# Reviewing a minibinder for a KTSC domain-containing protein

The starting design is an 81-residue minibinder that rests its first and third helices against a KTSC domain-containing protein from Eubacteriales. All structures here are computed, and each verdict on binding is a prediction from the modelled interface, not a measurement.

Target: MTIIDKIYDLTYNEILTPYNLIDNLKLDNYHEIKYAKNNDGIIAEVICDVSQTRTSFYYQFNFDNFLNEIYYFEGNVKEYLFNRSAELSNLRSKFINTENCV

Starting design: NNDDDLTSASKFLRFIFNRLIPMIEAVLEELKDSERFKDETEEVKKKFDYIKGFKKPDMVSIHQLAVHYVELRRILKKDNQ

Co-folded model of the target and the binder:
């Protein structure tokens, strides 16, 4: 898969809906999924146990159901597991560098 | 409807899955010589290795990888204290 193919996939593939998270709630270490609307779209807070520590993971979808972010908080520090904008920026930077080397 | 529609959804799930794997492997590398949390690390590694082999990742397996990443990050934080 070329860098351009990856950029296209991240830009145009919608891929997950908020409903895809419901099956996780069937697992023993998951307790609750909270859905809310915010300025960016629909956010899902998935509340589960990580070992013995209750932890919230946040899935931010836009209004077209594109998954844009996955993150959690370690204390007051937001930690990203996935950020579509950051992935696109990284791929575009790699594309420019490849073109300059040719 | 054909396999192309299913493959497109699988491509993005595969992309997220393949993004999380090297993140987890980097934390495992930092923990490789830890004697303090060796048993705890090996238990998470076994769960990760099982999921890593999935041909068709789904949202359940992606979130389980997210859980394993956070487990290992918290072990590493304790090991550095």
């Amino acid at each position: 898969m070329t860098i351009i193919d990856k950029i296209y996939d991240l830009t145009y593939n919608e891929i997950l809906t908020p409903y895809n998270l419901i099956d996780n709630l069937k697992l023993d270490n998951y307790h609750e999924i909270k859905y809310a609307k915010n300025n960016d779209g629909i956010i899902a807070e998935v509340i589960c146990d990580v070992s013995q520590t209750r932890t919230s993971f946040y899935y931010q979808f836009n209004f077209d159901n594109f998954l844009n972010e996955i993150y959690y908080f370690e204390g007051n520090v937001k930690e990203y597991l996935f950020n579509r904008s950051a992935e696109l920026s990284n791929l575009r930077s790699k594309f420019i560098n490849t073109e300059n080397c040719v | 409807n054909n396999d192309d529609d299913l493959t497109s959804a699988s491509k993005f799930l595969r992309f997220i899955f393949n993004r999380l794997i090297p993140m987890i492997e980097a934390v495992l590398e930092e923990l490789k010589d830890s004697e303090r949390f060796k048993d705890e690390t090996e238990e998470v590694k076994k769960k990760f290795d099982y999921i890593k082999g999935f041909k068709k990742p789904d949202m359940v397996s992606i979130h389980q990888l997210a859980v394993h990443y956070v487990e290992l990050r918290r072990i590493l934080k304790k090991d550095n204290q």

Helix 1 lays mainly hydrophobic side chains against target Leu10, Leu16, Leu81 and Phe82. Helix 3 crosses target Tyr30, Val50, Phe57 and Tyr59, then pairs arginines with target Glu74 and Glu79. Each step mutates the incumbent, the best design so far.

## 1. Phe12→Tyr

Phe12→Tyr is predicted to be neutral. The ring gives up target Ile15, Phe82 and Arg84, but reaches Leu10 and hydrogen-bonds to the Leu67 backbone, apparently an even trade. Phe12 stays.

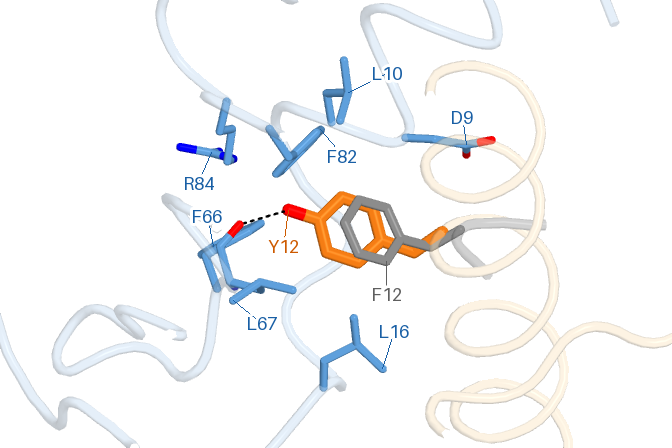
Phe12→Tyr near target Leu10, Leu67 and Phe82, with the old side chain gray, the new one orange and target residues blue. Dashes in these pictures mark polar contacts in a single prediction; the text follows the consensus of the predictions, so the two can differ.

## 2. Arg74→Ser

With Arg74→Ser, the modelled interface deteriorates sharply. Serine is too short to keep the hydrogen bond to target Thr55 and has no charge for the salt bridge to Glu74. Binder Arg73 takes over that bridge, but abandons target Glu79.

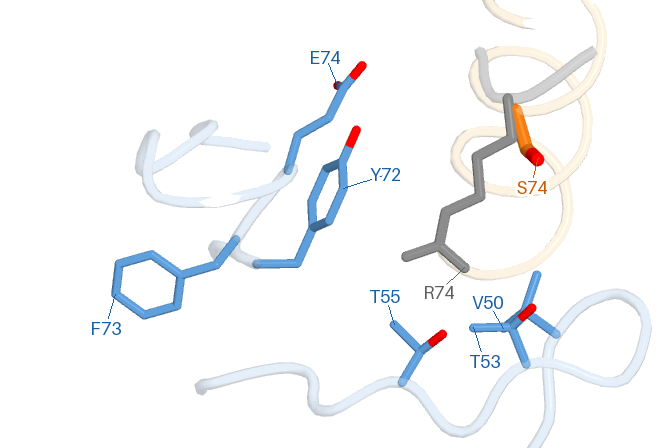
Arg74→Ser beside target Thr55 and Glu74.

## 3. Ala66→Arg

Ala66→Arg ranks far worse. Alanine sits against target Phe57, whereas arginine extends to Ile70 and Leu81, and helix 1 loses some hydrophobic contacts. A long, charged side chain probably fits poorly in this nonpolar spot.

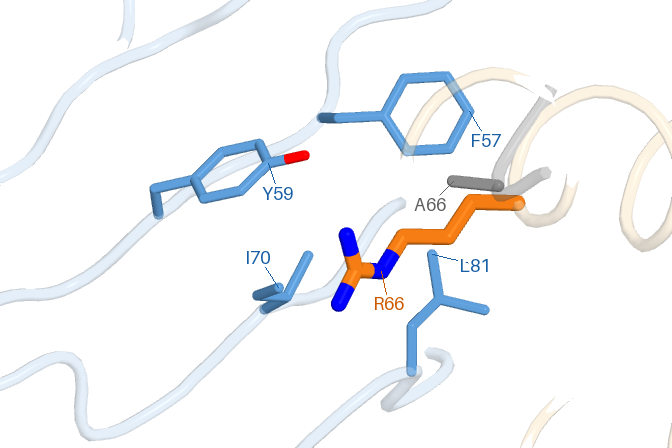
Ala66→Arg among target Phe57, Ile70 and Leu81.

## 4. Glu71→Met

Glu71→Met brings a predicted loss. Methionine still touches target Val50 but drops the hydrogen bond to Ser51, which may account for the cost.

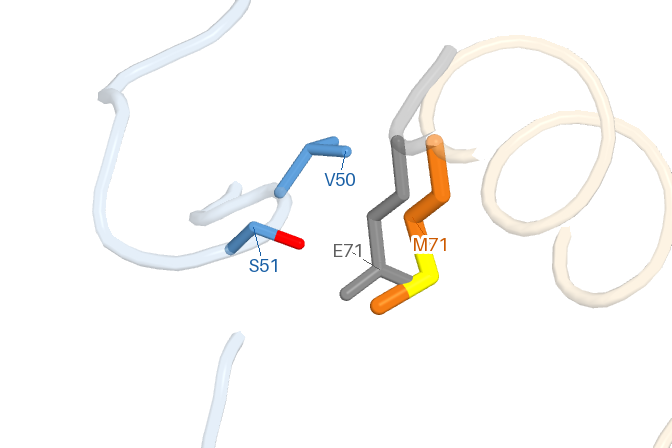
Glu71→Met beside target Val50 and Ser51.

## 5. Phe15→Trp and Glu71→Ile

Together, Phe15→Trp and Glu71→Ile are predicted to be highly deleterious. The larger ring leaves target Leu10 and Phe82 for Leu91, while isoleucine keeps target Val50 without bonding to Ser51. Either could contribute.

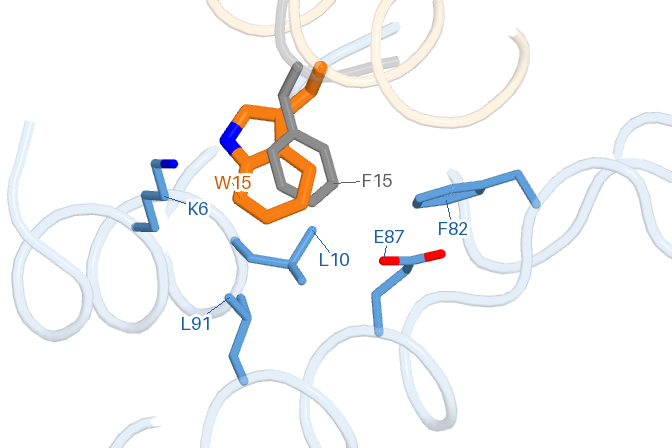
Phe15→Trp near target Leu10, Phe82 and Leu91.

## 6. His63→Asn

The modelled interface improves with His63→Asn, which enters the incumbent. Asparagine keeps the hydrogen bonds to target Tyr30 and Tyr59 while withdrawing from Val46 and Phe57. A compact amide may satisfy the tyrosines more comfortably, though the contacts alone do not explain the gain.

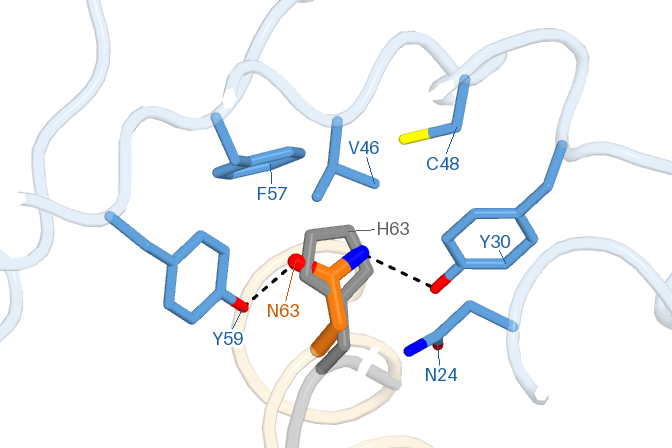
His63→Asn near target Tyr30, Phe57 and Tyr59.

## 7. Ala9→Trp and Arg74→Asn

The pair Ala9→Trp and Arg74→Asn ranks worse. Tryptophan turns a glancing contact into a hydrogen bond with the backbone of target Ile15, but asparagine loses target Thr55 and Glu74. Binder Arg73 leaves target Glu79 to join binder Lys77 at Glu74. As in step 2, neighbours seem unable to replace the arginine fully.

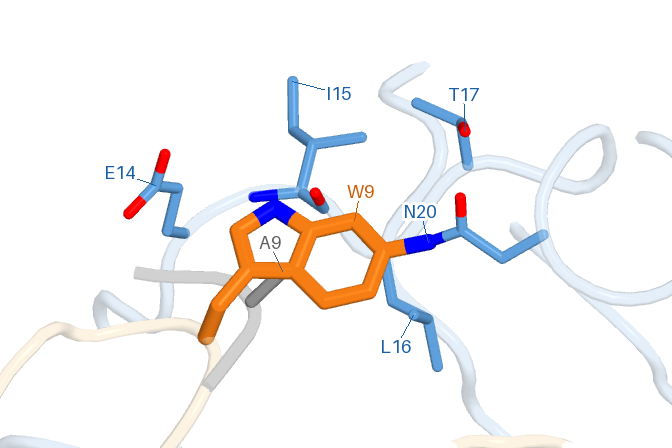
Ala9→Trp near target Glu14, Ile15 and Leu16.

## 8. Asn63→Gln and Arg73→Lys

Asn63→Gln with Arg73→Lys is predicted to be harmless, and the incumbent stands. Glutamine reaches target Asn24, Val46 and Phe57 and keeps the hydrogen bond to Tyr59, though not to Tyr30. Lysine loses the salt bridge to target Glu79. The effects may be small or may cancel.

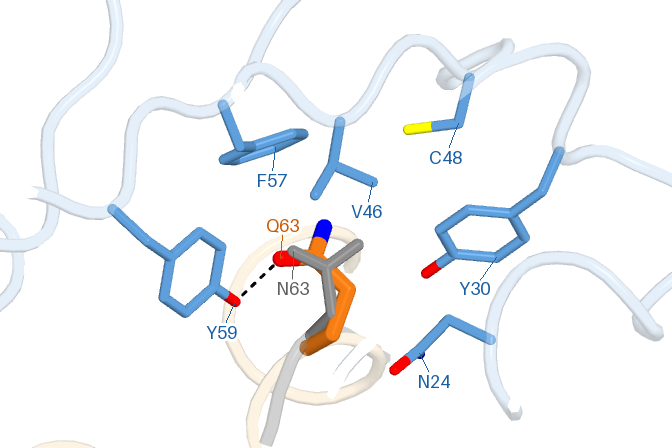
Asn63→Gln among target Asn24, Tyr30, Phe57 and Tyr59.

## 9. Phe12→Asn

Phe12→Asn is predicted to be harmful. Asparagine touches target Asn13 and Ile15 but no longer reaches Leu67, Phe82 or Arg84. Since tyrosine is tolerated, the site probably needs the bulk of a ring.

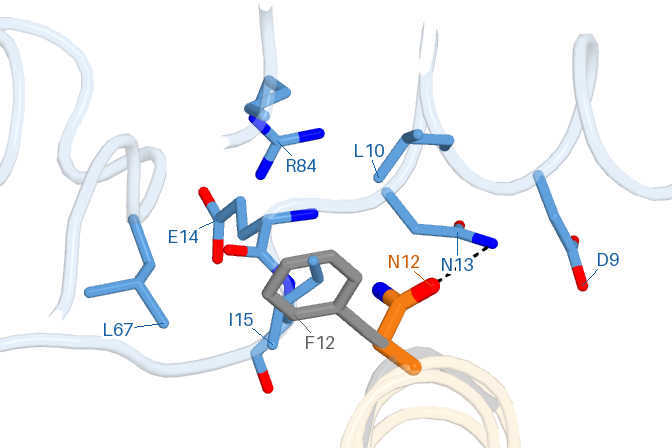
Phe12→Asn near target Asn13, Ile15, Leu67 and Arg84.

## 10. Asn63→Phe and Val70→Gly

Combining Asn63→Phe and Val70→Gly gives a large predicted loss. The complex cannot be modelled reliably, so the new contacts are unknown. Phenylalanine cannot hydrogen-bond to the target's tyrosines as asparagine does, and glycine removes the side chain covering target Val50, Phe57 and Tyr72 and may loosen the helix.

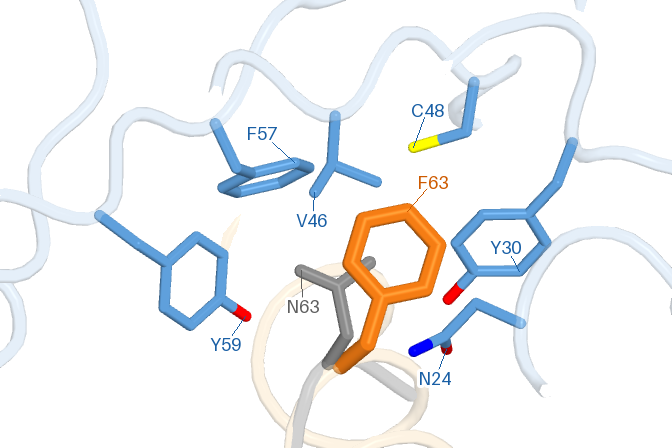
Asn63→Phe near target Tyr30 and Tyr59, with the variant laid onto the earlier design's pose.

## 11. Met59→Gln

The design ranks worse with Met59→Gln. Glutamine keeps target Asn20 and touches Leu16, but loses Leu21 and Tyr59. These largely nonpolar neighbours likely prefer methionine to an amide of similar length.

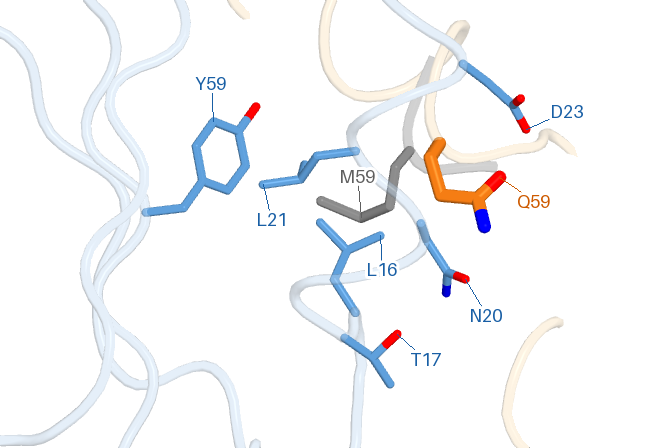
Met59→Gln among target Leu16, Asn20, Leu21 and Tyr59.

## 12. Ile16→Val and Tyr69→Lys

Ile16→Val plus Tyr69→Lys makes the modelled interface deteriorate markedly. Valine still meets target Phe82, and lysine keeps target Leu81 while adding a salt bridge to Glu79. Binder Met23, however, loses target Leu81. Thinner hydrophobic cover may outweigh the new charge pair.

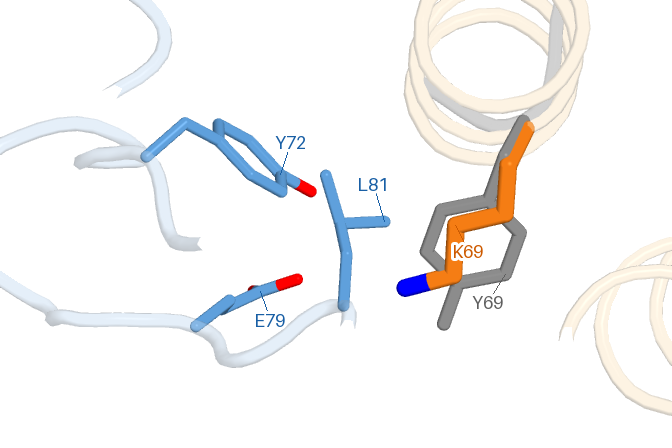
Tyr69→Lys beside target Tyr72, Glu79 and Leu81.

## 13. Phe15→Tyr and Glu71→Ala

Phe15→Tyr with Glu71→Ala is predicted to be beneficial, and both join the incumbent. Tyrosine keeps target Leu10, exchanges Phe82 for Lys6 and hydrogen-bonds to Glu87. Alanine only grazes target Val50 and Ser51, while binder Gln64 gains a hydrogen bond to target Tyr30. The new hydroxyl is a plausible cause, but neither mutation is tested alone. Evidently the bond to target Ser51 is dispensable here.

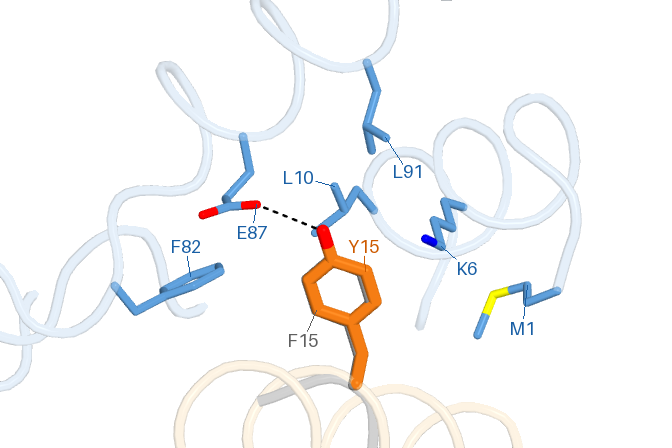
Phe15→Tyr among target Lys6, Leu10 and Glu87.

## 14. Met59→Gln and Ala66→Met

A predicted loss follows Met59→Gln with Ala66→Met. Glutamine retains only target Leu16, losing Asn20, Leu21 and Tyr59. The new methionine spreads from target Phe57 to Tyr59, Ile70 and Leu81, yet does not rescue a mutation already costly in step 11.

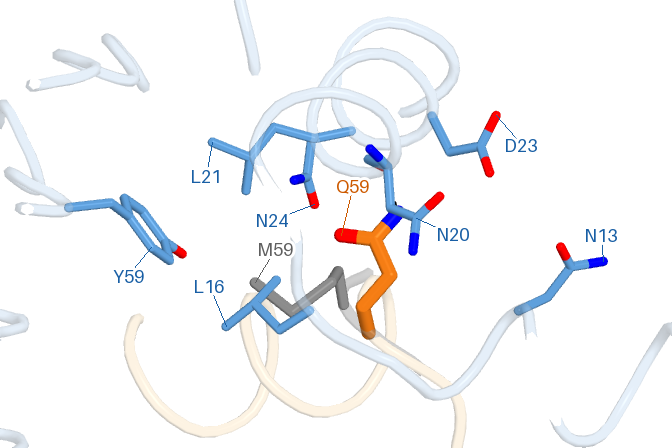
Met59→Gln near target Leu16, Asn20, Leu21 and Tyr59.

## 15. Met59→Asp and Val70→Met

Met59→Asp and Val70→Met together rank much worse. Aspartate hydrogen-bonds to target Asn24 and the Leu21 backbone, but gives up Leu16 and Tyr59 and brings its negative charge close to Asp23. Methionine adds target Thr55 to valine's contacts. Repulsion and crowding are both possible causes.

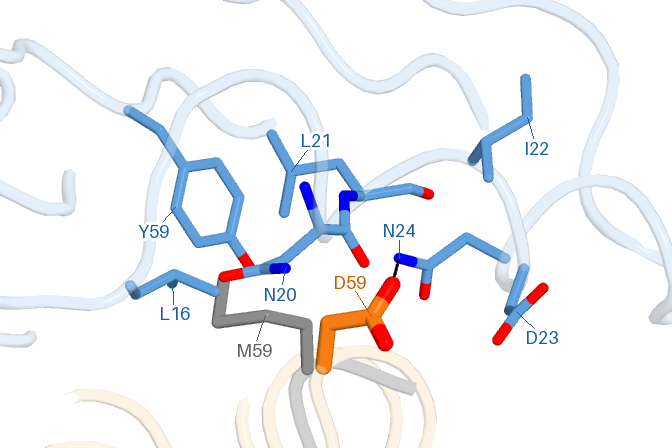
Met59→Asp near target Leu21, Asp23 and Asn24.

## 16. Ala9→His and Tyr15→Ser

The combination of Ala9→His and Tyr15→Ser is predicted to be deleterious. Histidine hydrogen-bonds to the backbone of target Ile15, where alanine has no lasting contact. Serine loses target Lys6, Leu10 and Glu87, and binder Gln64 releases target Tyr30. Removing the ring is the likelier cost.

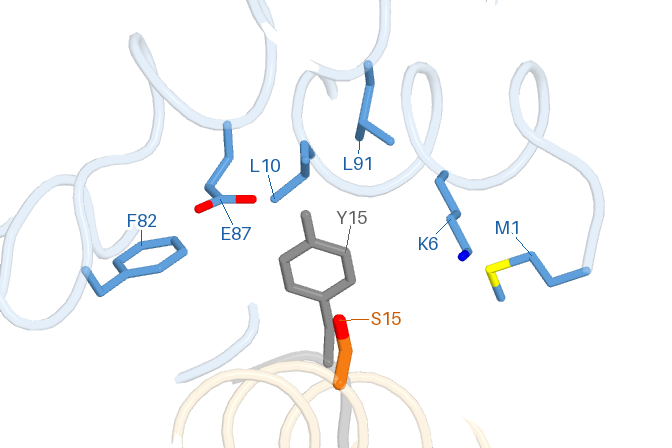
Tyr15→Ser near target Lys6, Leu10 and Glu87.

## 17. Leu13→Met and Val70→Met

Leu13→Met with Val70→Met produces a large predicted loss. Binder residue 13 still touches target Leu16, and residue 70 again adds target Thr55, while binder Arg74 lies less closely against target Glu74. The contacts explain little, but Val70→Met is shared with step 15, suggesting that the longer side chain fits badly.

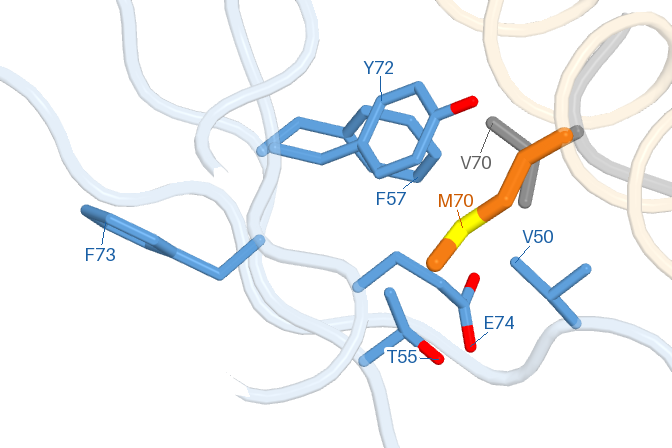
Val70→Met among target Val50, Thr55, Phe57 and Tyr72.

## 18. Ala66→Met

On its own, Ala66→Met ranks worse. It adds target Tyr59, Ile70 and Leu81 to alanine's contact with Phe57, but the side-chain hydrogen bonds from binder Asn63 and Gln64 to target Tyr30 disappear. As with arginine, the extra bulk probably disturbs how the binder sits.

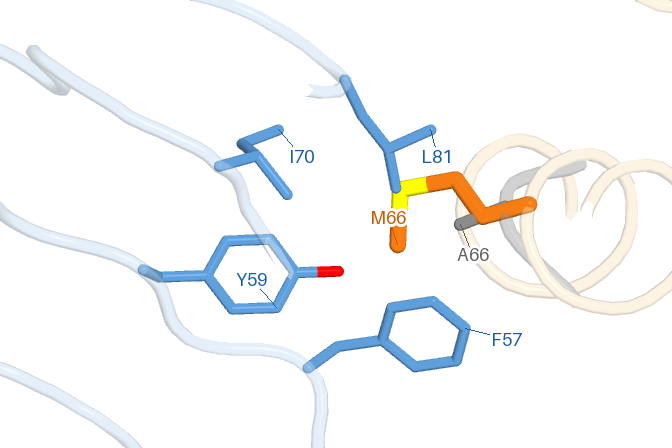
Ala66→Met among target Phe57, Tyr59, Ile70 and Leu81.

## 19. Ser8→Asn

Ser8→Asn is predicted to be neutral, so serine stays. Serine touches target Asn13, while asparagine only brushes Asn13 and Glu14, suggesting that this edge contributes little.

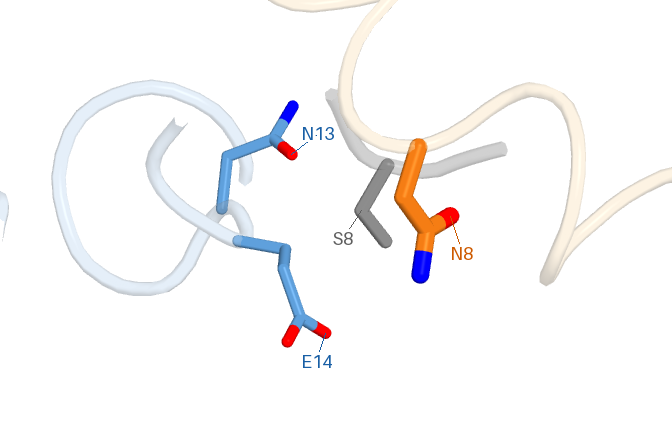
Ser8→Asn beside target Asn13 and Glu14.

## The final design and what the target wants

The best design is the incumbent from step 13, carrying Phe15→Tyr, His63→Asn and Glu71→Ala. It ranks better than the start, and its interface is modelled with confidence.

Final design: NNDDDLTSASKFLRYIFNRLIPMIEAVLEELKDSERFKDETEEVKKKFDYIKGFKKPDMVSINQLAVHYVALRRILKKDNQ

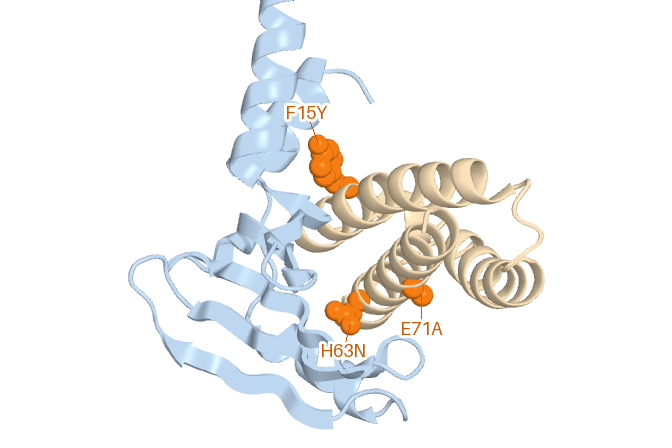
The final complex, with the target pale blue, the binder pale orange and side chains that differ from the start as orange spheres.

On helix 1, the predictions favor aromatic rings: phenylalanine or tyrosine at binder position 12, near target Leu67, and tyrosine at 15, spanning target Leu10 and Glu87. Binder Ile16, Leu20 and Met23, with Tyr69 from helix 3, cover target Leu81 and Phe82, though none is tested alone.

On helix 3, they favor methionine at binder position 59 against target Leu21 and Tyr59, asparagine at 63 to bond with the target's tyrosines, alanine at 66 against target Phe57, and arginine at 74 for target Thr55 and Glu74. Valine at 70 also looks worth keeping, although that evidence comes only from paired mutations.

The predictions argue against polar replacements at binder position 59, bulk at 66, and short side chains at 12 or 74. Added contacts often accompany a worse ranking, so this target appears to reward side chains that fit without disturbing their neighbours.